A histidine on one strand of the major sperm protein from the nematode Meloidogyne offered a binder two kinds of chemistry: a flat ring to lean against and nitrogens for hydrogen bonding. It belonged to a patch of strands with aromatic and aliphatic side chains and a glycine, and this patch was the site for a designed nanobody. Every structure and binding effect described here was computed, and none was measured.

Target sequence: MESLSISPTIARCLSEGDHFYISIRNEGETRFAFKIKISNTAYYKVSENYGFVNPTSTKIIGILRLNGRPGNTKLCVCFATTQPNETQTPNSIIPQGSDGEFYKLIILKAVPHFEQNNALSNSVSDD

Starting nanobody: DVQLQASGGGSVQAGGSLRLSCVASQNLDPNAPAGWYRQVPGSQRERVALILFDLTGYAGSVEGRFTISRDNAKNSIYLQMNNLKPEDSAVYYCRAEDGGDYWGQGTQVTVSS

Structure prediction before any mutation:
């Protein structure tokens, strides 16, 4: 578990529309199945909702923010240990309604365009 | 450096269709974000459509009428625009984020009522 990490733990985006990435980094020797749960799916699309992260690998997941109200949303990545030769699909291993063996949390912070513009001009998130 | 060439604009009556094309000068990362933006004189450029991996997203004003797509073999990004309205009239710009931030030169779309 110490060898499995997710970044970022807080992701900021424009509430009018944006995109960003999260990464699941597995530096250990255990293979994991994962499932992504979002507390408000009306405003976010995810490139891969279920999958595996192999030992010594990093999984990159794209997140698309749709136009909607500003605010915070919880994204949970739920995990279960698997064998290297596992033949079940990730959604069989972590079925609907299950949180797996443990989870890691990311806070998605959607802010309106003018609040983004109050920051330093090094942001190019909507470009 | 990547250069983007936008084309396919023109004049059309309301209810008509146009297909915009954007050709990149080199291979793009097939997972790199790409999109279409539009600008009316005196206004800020607004995002119309985005493609990220196999996800697509649209501005509310065009959802259901516009479709973004990508052909990686042709280094091209497309915007199919159906049921066009006079308020869709603008200069349309393509954008790609592939190691840098690249913009097309724009193509004019004019929709008459």
């Amino acid at each position: 578990m110490e060898s499995l990490s997710i970044s970022p733990t807080i992701a900021r985006c424009l509430s009018e529309g944006d995109h960003f990435y999260i990464s699941i980094r597995n530096e250990g020797e255990t293979r994991f199945a994962f499932k992504i749960k979002i507390s408000n799916t009306a405003y976010y699309k995810v490139s891969e909702n279920y999958g595996f992260v192999n030992p010594t690998s990093t999984k990159i997941i794209g997140i698309l923010r749709l136009n909607g109200r500003p605010g915070n949303t919880k994204l949970c990545v739920c995990f279960a240990t698997t064998q290297p030769n596992e033949t079940q699909t990730p959604n069989s291993i972590i079925p609907q309604g299950s949180d797996g063996e443990f989870y890691k949390l990311i806070i998605l912070k959607a802010v309106p365009h003018f609040e983004q513009n109050n920051a330093l001009s090094n942001s190019v998130s909507d470009d | 450096d990547v250069q983007l060439q936008a084309s396919g604009g023109g004049s059309v009556q309301a209810g008509g269709s146009l297909r915009l094309s954007c050709v990149a000068s080199q291979n793009l990362d097939p997972n790199a974000p790409a999109g279409w933006y539009r600008q009316v004189p005196g206004s800020q450029r607004e995002r119309v459509a985005l493609i990220l991996f196999d996800l697509t997203g649209y501005a509310g004003s065009v959802e259901g009428r516009f479709t973004i797509s990508r052909d990686n073999a042709k280094n091209s990004i497309y915007l199919q625009m159906n049921n066009l309205k006079p308020e869709d009239s603008a200069v349309y710009y393509c954008r790609a984020e592939d190691g840098g931030d690249y913009w097309g030169q724009g193509t004019q779309v004019t929709v008459s009522s």

Residues are numbered sequentially along each chain, with no antibody numbering scheme. In the starting model, the histidine, target H19, met the binder's P33 in CDR1 and formed a hydrogen bond with E97 in CDR3. Most other contacts came from CDR2, through L50, L52, F53, L55 and T56, while framework residue R47 lay against target G17. Each mutant was built on the current lead, the best design up to that point, and compared with it.

## Mutant 1: L52I/L55S

Set against the starting design, L52I/L55S was predicted to be a weaker binder. In CDR2, L52 had rested on target Y21 and G62, and L55 on target K45, V46, S47 and L64. The mutant could not be placed reliably on the target.

Isoleucine moves the side chain's branch next to the backbone, while serine gives up most of leucine's nonpolar surface. Either could have loosened the fit, and the pair could not be told apart. The starting design remained the lead.

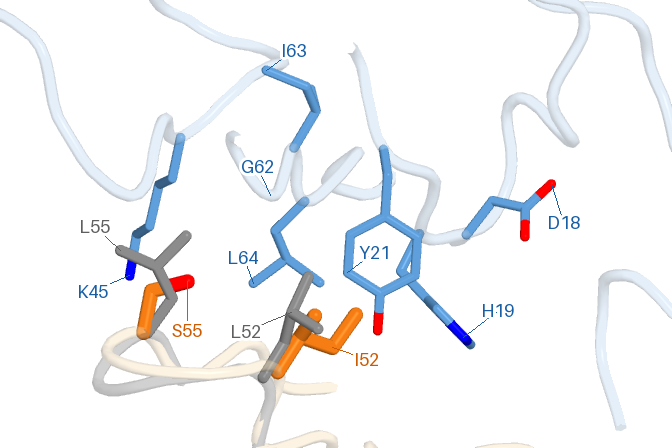
L52I/L55S near target Y21, K45, G62 and L64, with old side chains in gray, new ones in orange and target residues in blue. Only one of the repeated predictions is pictured each time, with dashes for its possible hydrogen bonds; the discussion ignores those that don't recur across predictions.

## Mutant 2: R95V

The R95V mutant lost predicted affinity. The binder's R95, at the base of CDR3, had only grazed target D126, and with valine there the model settled on no clear arrangement. So faint a contact hardly explains the loss, though the arginine may have offered some attraction to the target's acidic tail or supported its own loop. R95 was retained.

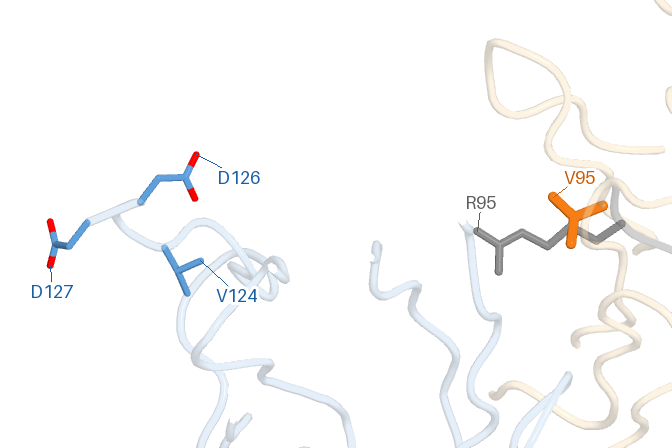
R95V with target V124, D126 and D127.

## Mutant 3: P33L

P33L was a keeper, modelled to bind the target better. Proline in CDR1 had sat against target H19, and leucine did the same, with the nanobody shifting on the target. Leucine reaches farther and frees the backbone from proline's ring, which may have allowed a more comfortable fit against the histidine.

This became the current lead. In its new position, binder L50 touched target D18 and L64, and binder L52 reached target I63 as well as Y21 and G62.

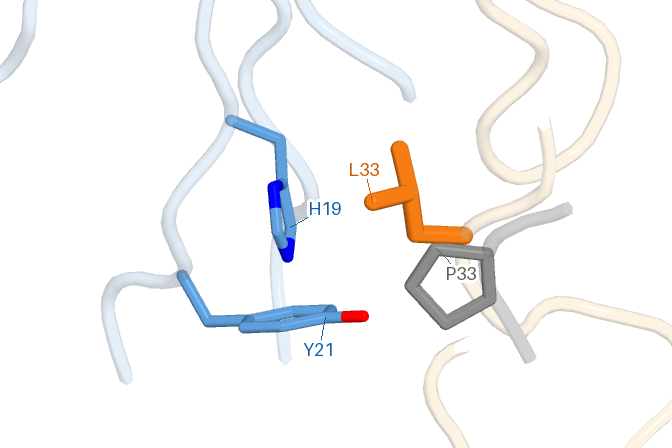
P33L with target H19 and Y21.

## Mutant 4: L50K

Once L50K was introduced, the nanobody became a much weaker binder in the prediction. L50 in CDR2 had lain against target D18 and L64, whereas the lysine version had no dependable binding geometry. A nearby aspartate can make a positive charge look attractive, but the other neighbor was a leucine. The likely cost was trading a nonpolar contact for a charged group that prefers water, and the mutation was discarded.

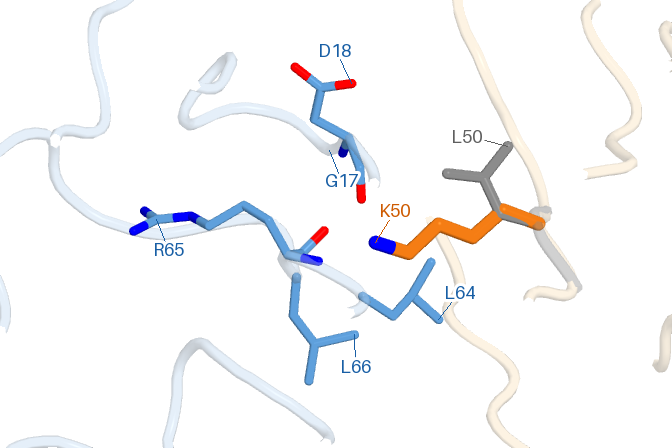
L50K among target G17, D18, L64, R65 and L66.

## Mutant 5: L50R

Compared with the current lead, L50R was computed to be a far weaker binder. Leucine's contacts with target D18 and L64 again gave way to an uncertain placement. Arginine is well suited to pairing with aspartate, yet it fared poorly just as lysine had. Together the two suggested that this spot had little use for a long, positively charged side chain, and L50 stayed.

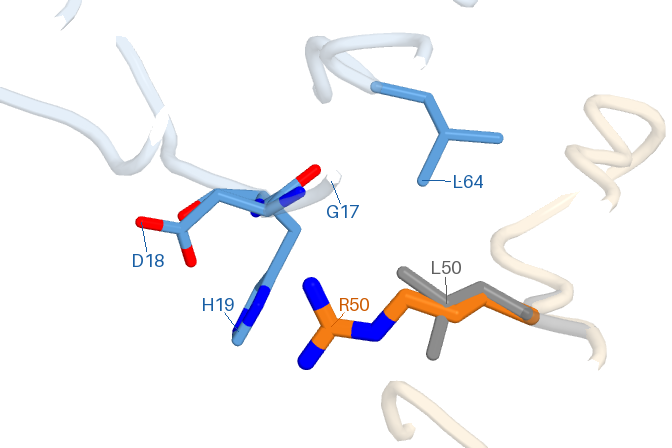
L50R beside target G17, D18, H19 and L64.

## Mutant 6: L52Y

The L52Y mutant gained predicted affinity. Leucine at this CDR2 position had touched target Y21, G62 and I63. Tyrosine kept G62 and I63, exchanged Y21 for H19 and F20, and made a hydrogen bond to the backbone of F20. Glycine leaves room on the face of a strand, so the ring plausibly filled that space while its hydroxyl reached a polar partner.

The nanobody shifted again. Binder L55 picked up target I63, while L50 lost D18 and L64 and R47 lost a hydrogen bond to the backbone of target G17. Despite those losses, L52Y joined P33L in the current lead.

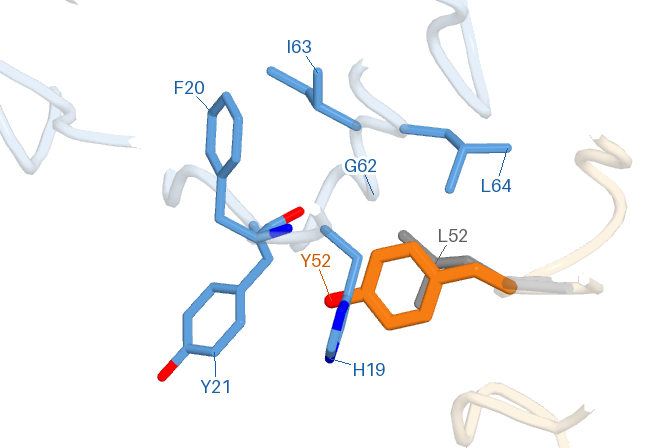
L52Y with target H19, F20, Y21, G62, I63 and L64.

## Mutant 7: F53Y/L55Y

F53Y/L55Y was one to drop, predicted to bind much worse. In CDR2, F53 had covered target S47 and G62, and L55 had nestled among target K45, V46, S47, I63 and L64. With tyrosines in both places, no convincing complex emerged.

The first mutation adds a hydroxyl that needs a partner if buried, and the second puts a large, rigid ring in place of leucine. Crowding was plausible at either position, but neither could be blamed alone.

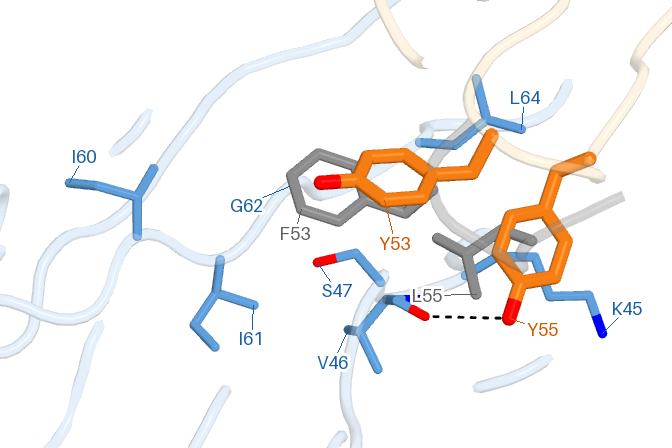
F53Y/L55Y with target K45, V46, S47, I60, I61, G62 and L64.

## Mutant 8: Y52E

With Y52E in place, modelled binding became far weaker. The binder's Y52 had spanned target H19, F20, G62 and I63 and bonded to the F20 backbone, while the glutamate mutant found no well-defined position. Glutamate can form hydrogen bonds, but it has no ring to cover this surface, and burying its charge would probably be costly. The lead kept its tyrosine.

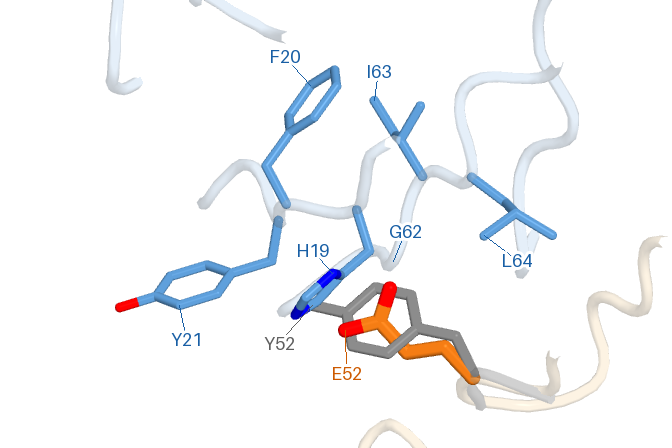
Y52E near target H19, F20, Y21, G62, I63 and L64.

## Mutant 9: L33I

Next to the current lead, L33I was expected to be a much weaker binder. L33 in CDR1 had leaned on target H19, and its isomer left the docking unresolved. The two residues match in size and are similarly hydrophobic, so shape was the likelier cause. Branching beside the backbone may have disturbed the loop or the approach to the histidine, though the contacts alone did not account for so large a loss. L33 stayed.

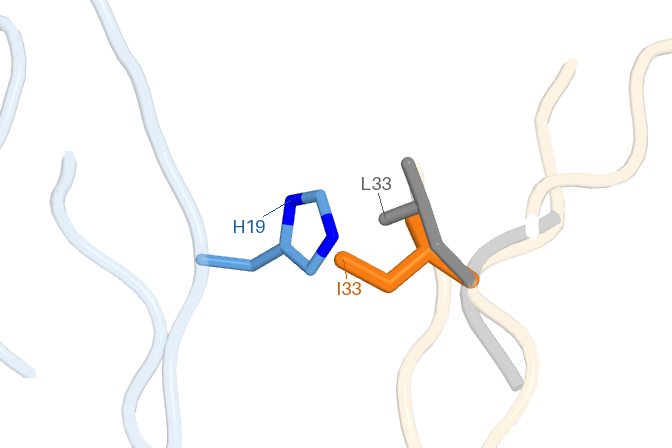
L33I beside target H19.

## Mutant 10: L55F

The L55F mutant lost a great deal of predicted affinity. Binder L55 had fitted between target K45, V46 and S47 on one strand and I63 and L64 on another. With phenylalanine, the model could not seat the nanobody with any certainty.

The side chain was still nonpolar, which suggested that the ring was too bulky or the wrong shape. Tyrosine here could have caused the same trouble in F53Y/L55Y. Leucine was kept.

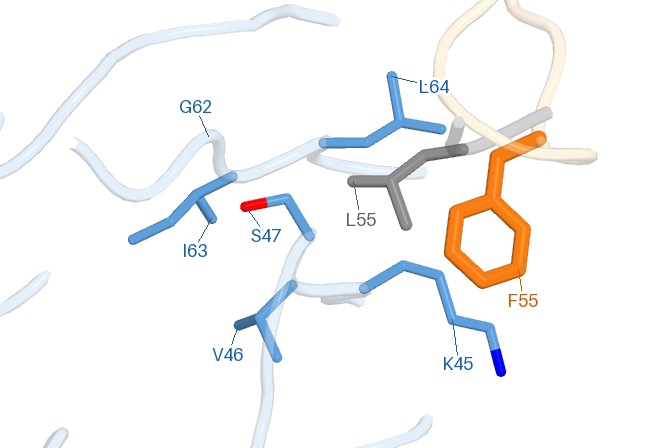
L55F among target K45, V46, S47, G62, I63 and L64.

## Mutant 11: Y52R/T56A

Y52R/T56A was set aside, as it was computed to bind far worse. These CDR2 mutations removed the tyrosine that lay across target H19, F20, G62 and I63, and the threonine whose backbone bonded to target K45. No trustworthy complex resulted.

Alanine could in principle keep a backbone hydrogen bond, so suspicion fell more on the flexible, charged arginine. That remained an inference, because neither mutation was tried alone.

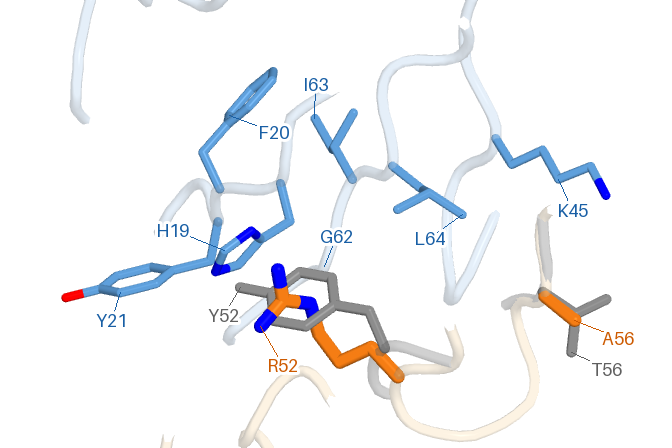
Y52R/T56A with target H19, F20, Y21, K45, G62, I63 and L64.

## Mutant 12: Y52A

Introducing Y52A made the nanobody a much weaker predicted binder. Alanine's methyl group could replace neither the tyrosine's coverage of target H19, F20, G62 and I63 nor its bond to the F20 backbone, and the placement became unreliable. Since alanine adds no charge or bulk, this suggested that the tyrosine itself was holding the interface together. The lead was unchanged.

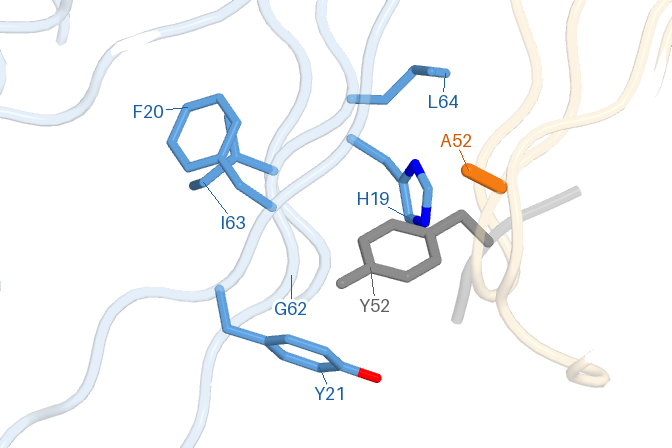
Y52A near target H19, F20, Y21, G62, I63 and L64.

## Mutant 13: L33Y/F53T

Relative to the current lead, L33Y/F53T was modelled as a far weaker binder. L33 in CDR1 had touched target H19, and F53 in CDR2 had lain over target S47 and G62. The double mutant had no clear way of sitting on the site.

One mutation enlarged the side chain facing the histidine, while the other replaced a broad ring with a small, polar, branched residue. This result alone could not separate their effects, and the pair was rejected.

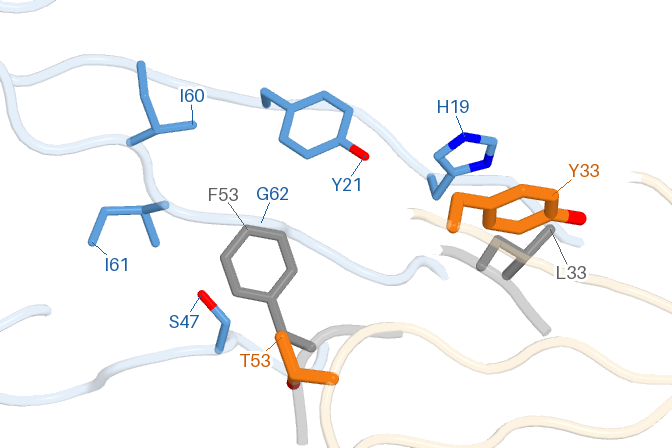
L33Y/F53T with target H19, Y21, S47, I60, I61 and G62.

## Mutant 14: L33Y/Y58F

The L33Y/Y58F mutant improved in predicted affinity and became the current lead. Y33 in CDR1 lay against target H19 as leucine had, while position 58 in CDR2 made no lasting target contact as either tyrosine or phenylalanine. The nanobody shifted, bringing binder L50 back to target L64 and binder F53 to target Y21.

An aromatic ring could be a good partner for the histidine, but losing the hydroxyl at 58 might have helped indirectly, so the credit belonged to the pair. Because Y33 was tolerated here, F53T became the likelier culprit in the previous mutant.

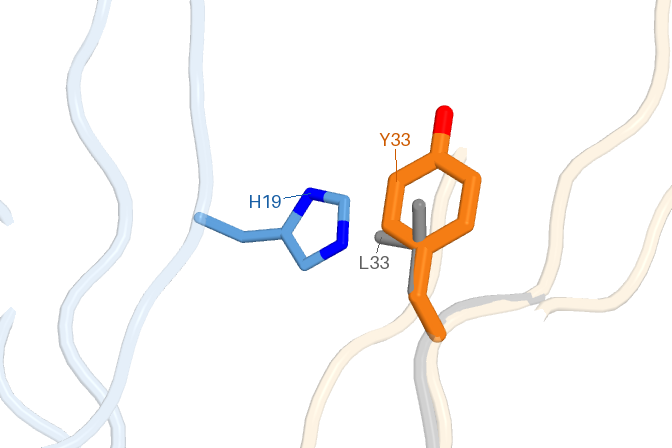
The L33Y mutation of L33Y/Y58F beside target H19.

## Mutant 15: R95F/E97V

R95F/E97V was another to drop, expected to bind much worse. In CDR3, R95 had no consistent target contact by this stage, but E97 formed a hydrogen bond with target H19. The mutant's position on the target was left undetermined.

Valine cannot make that side-chain bond, which offered the simplest explanation. However, replacing R95 alone had also hurt earlier, so both mutations may have contributed.

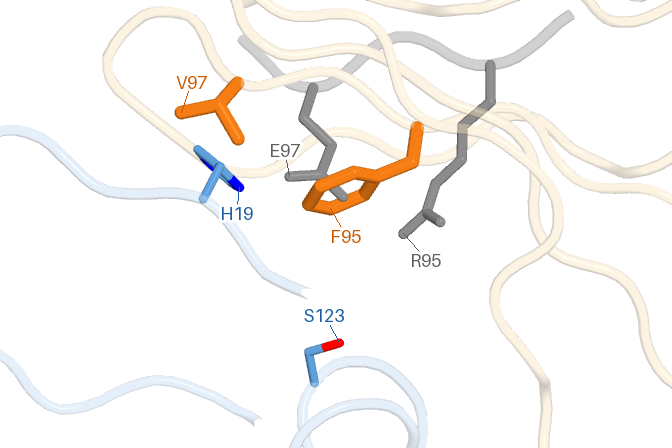
R95F/E97V with target H19 and S123.

## Mutant 16: Y52N

Once Y52N was made, predicted binding weakened sharply. Where the CDR2 tyrosine had covered target H19, F20, G62 and I63 and bonded to the F20 backbone, asparagine only brushed Y21, S47 and G62.

The nanobody moved. Binder Y33 gained contact with target Y21 and G62, including a backbone hydrogen bond to Y21, but binder L50 lost L64 and F53 lost Y21 and S47. Asparagine was presumably too short and polar to stand in for the ring, and the new contacts did not make up for it. Y52 was retained.

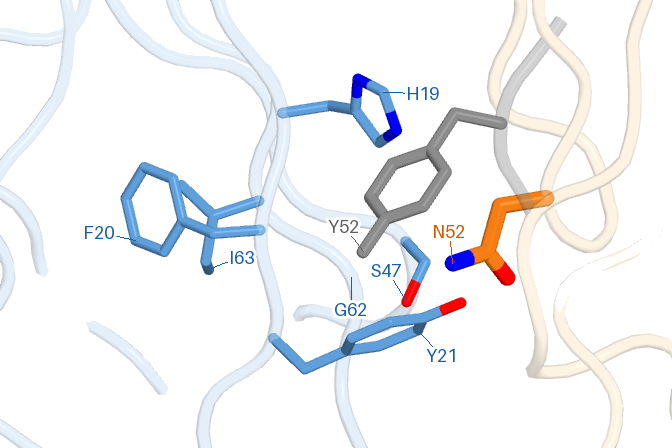
Y52N with target H19, F20, Y21, S47, G62 and I63.

## What the predictions favored

The best design was mutant 14, which differed from the start by P33Y/L52Y/Y58F. It was predicted to bind far better than the starting nanobody, although its modelled interface carried only moderate confidence.

Final nanobody: DVQLQASGGGSVQAGGSLRLSCVASQNLDPNAYAGWYRQVPGSQRERVALIYFDLTGFAGSVEGRFTISRDNAKNSIYLQMNNLKPEDSAVYYCRAEDGGDYWGQGTQVTVSS

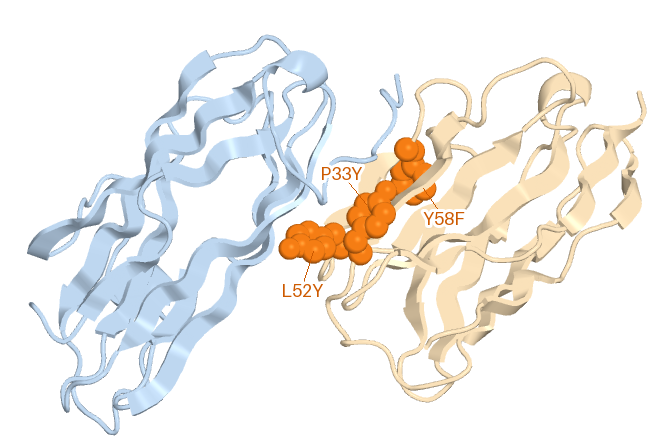
The final complex, with the target in pale blue, the binder in pale orange and the side chains that differ from the start as orange spheres.

The predictions favored an interface carried by CDR2. The clearest preference was for tyrosine at binder position 52, with its ring across target H19, F20, G62 and I63 and a hydrogen bond to the F20 backbone. Leucine at 55 suited the space among target K45, V46, S47, I63 and L64, and leucine at 50 supplied a nonpolar partner for L64. F53 spread over target Y21, S47 and I60 through G62, and the T56 backbone bonded to target K45, though neither binder residue was changed on its own.

At target H19, the models favored leucine at binder position 33, or tyrosine together with F58, with E97 providing a hydrogen bond. Framework R47 also formed a salt bridge with target D126 in the final model, but its contribution was untested.

The predictions argued against positive charge at 50, small or charged residues at 52, an aromatic ring at 55 and isoleucine at 33, and for leaving R95 in place. Overall, they favored closely fitted nonpolar and aromatic side chains, with polar groups where the histidine or the target's backbone could meet them.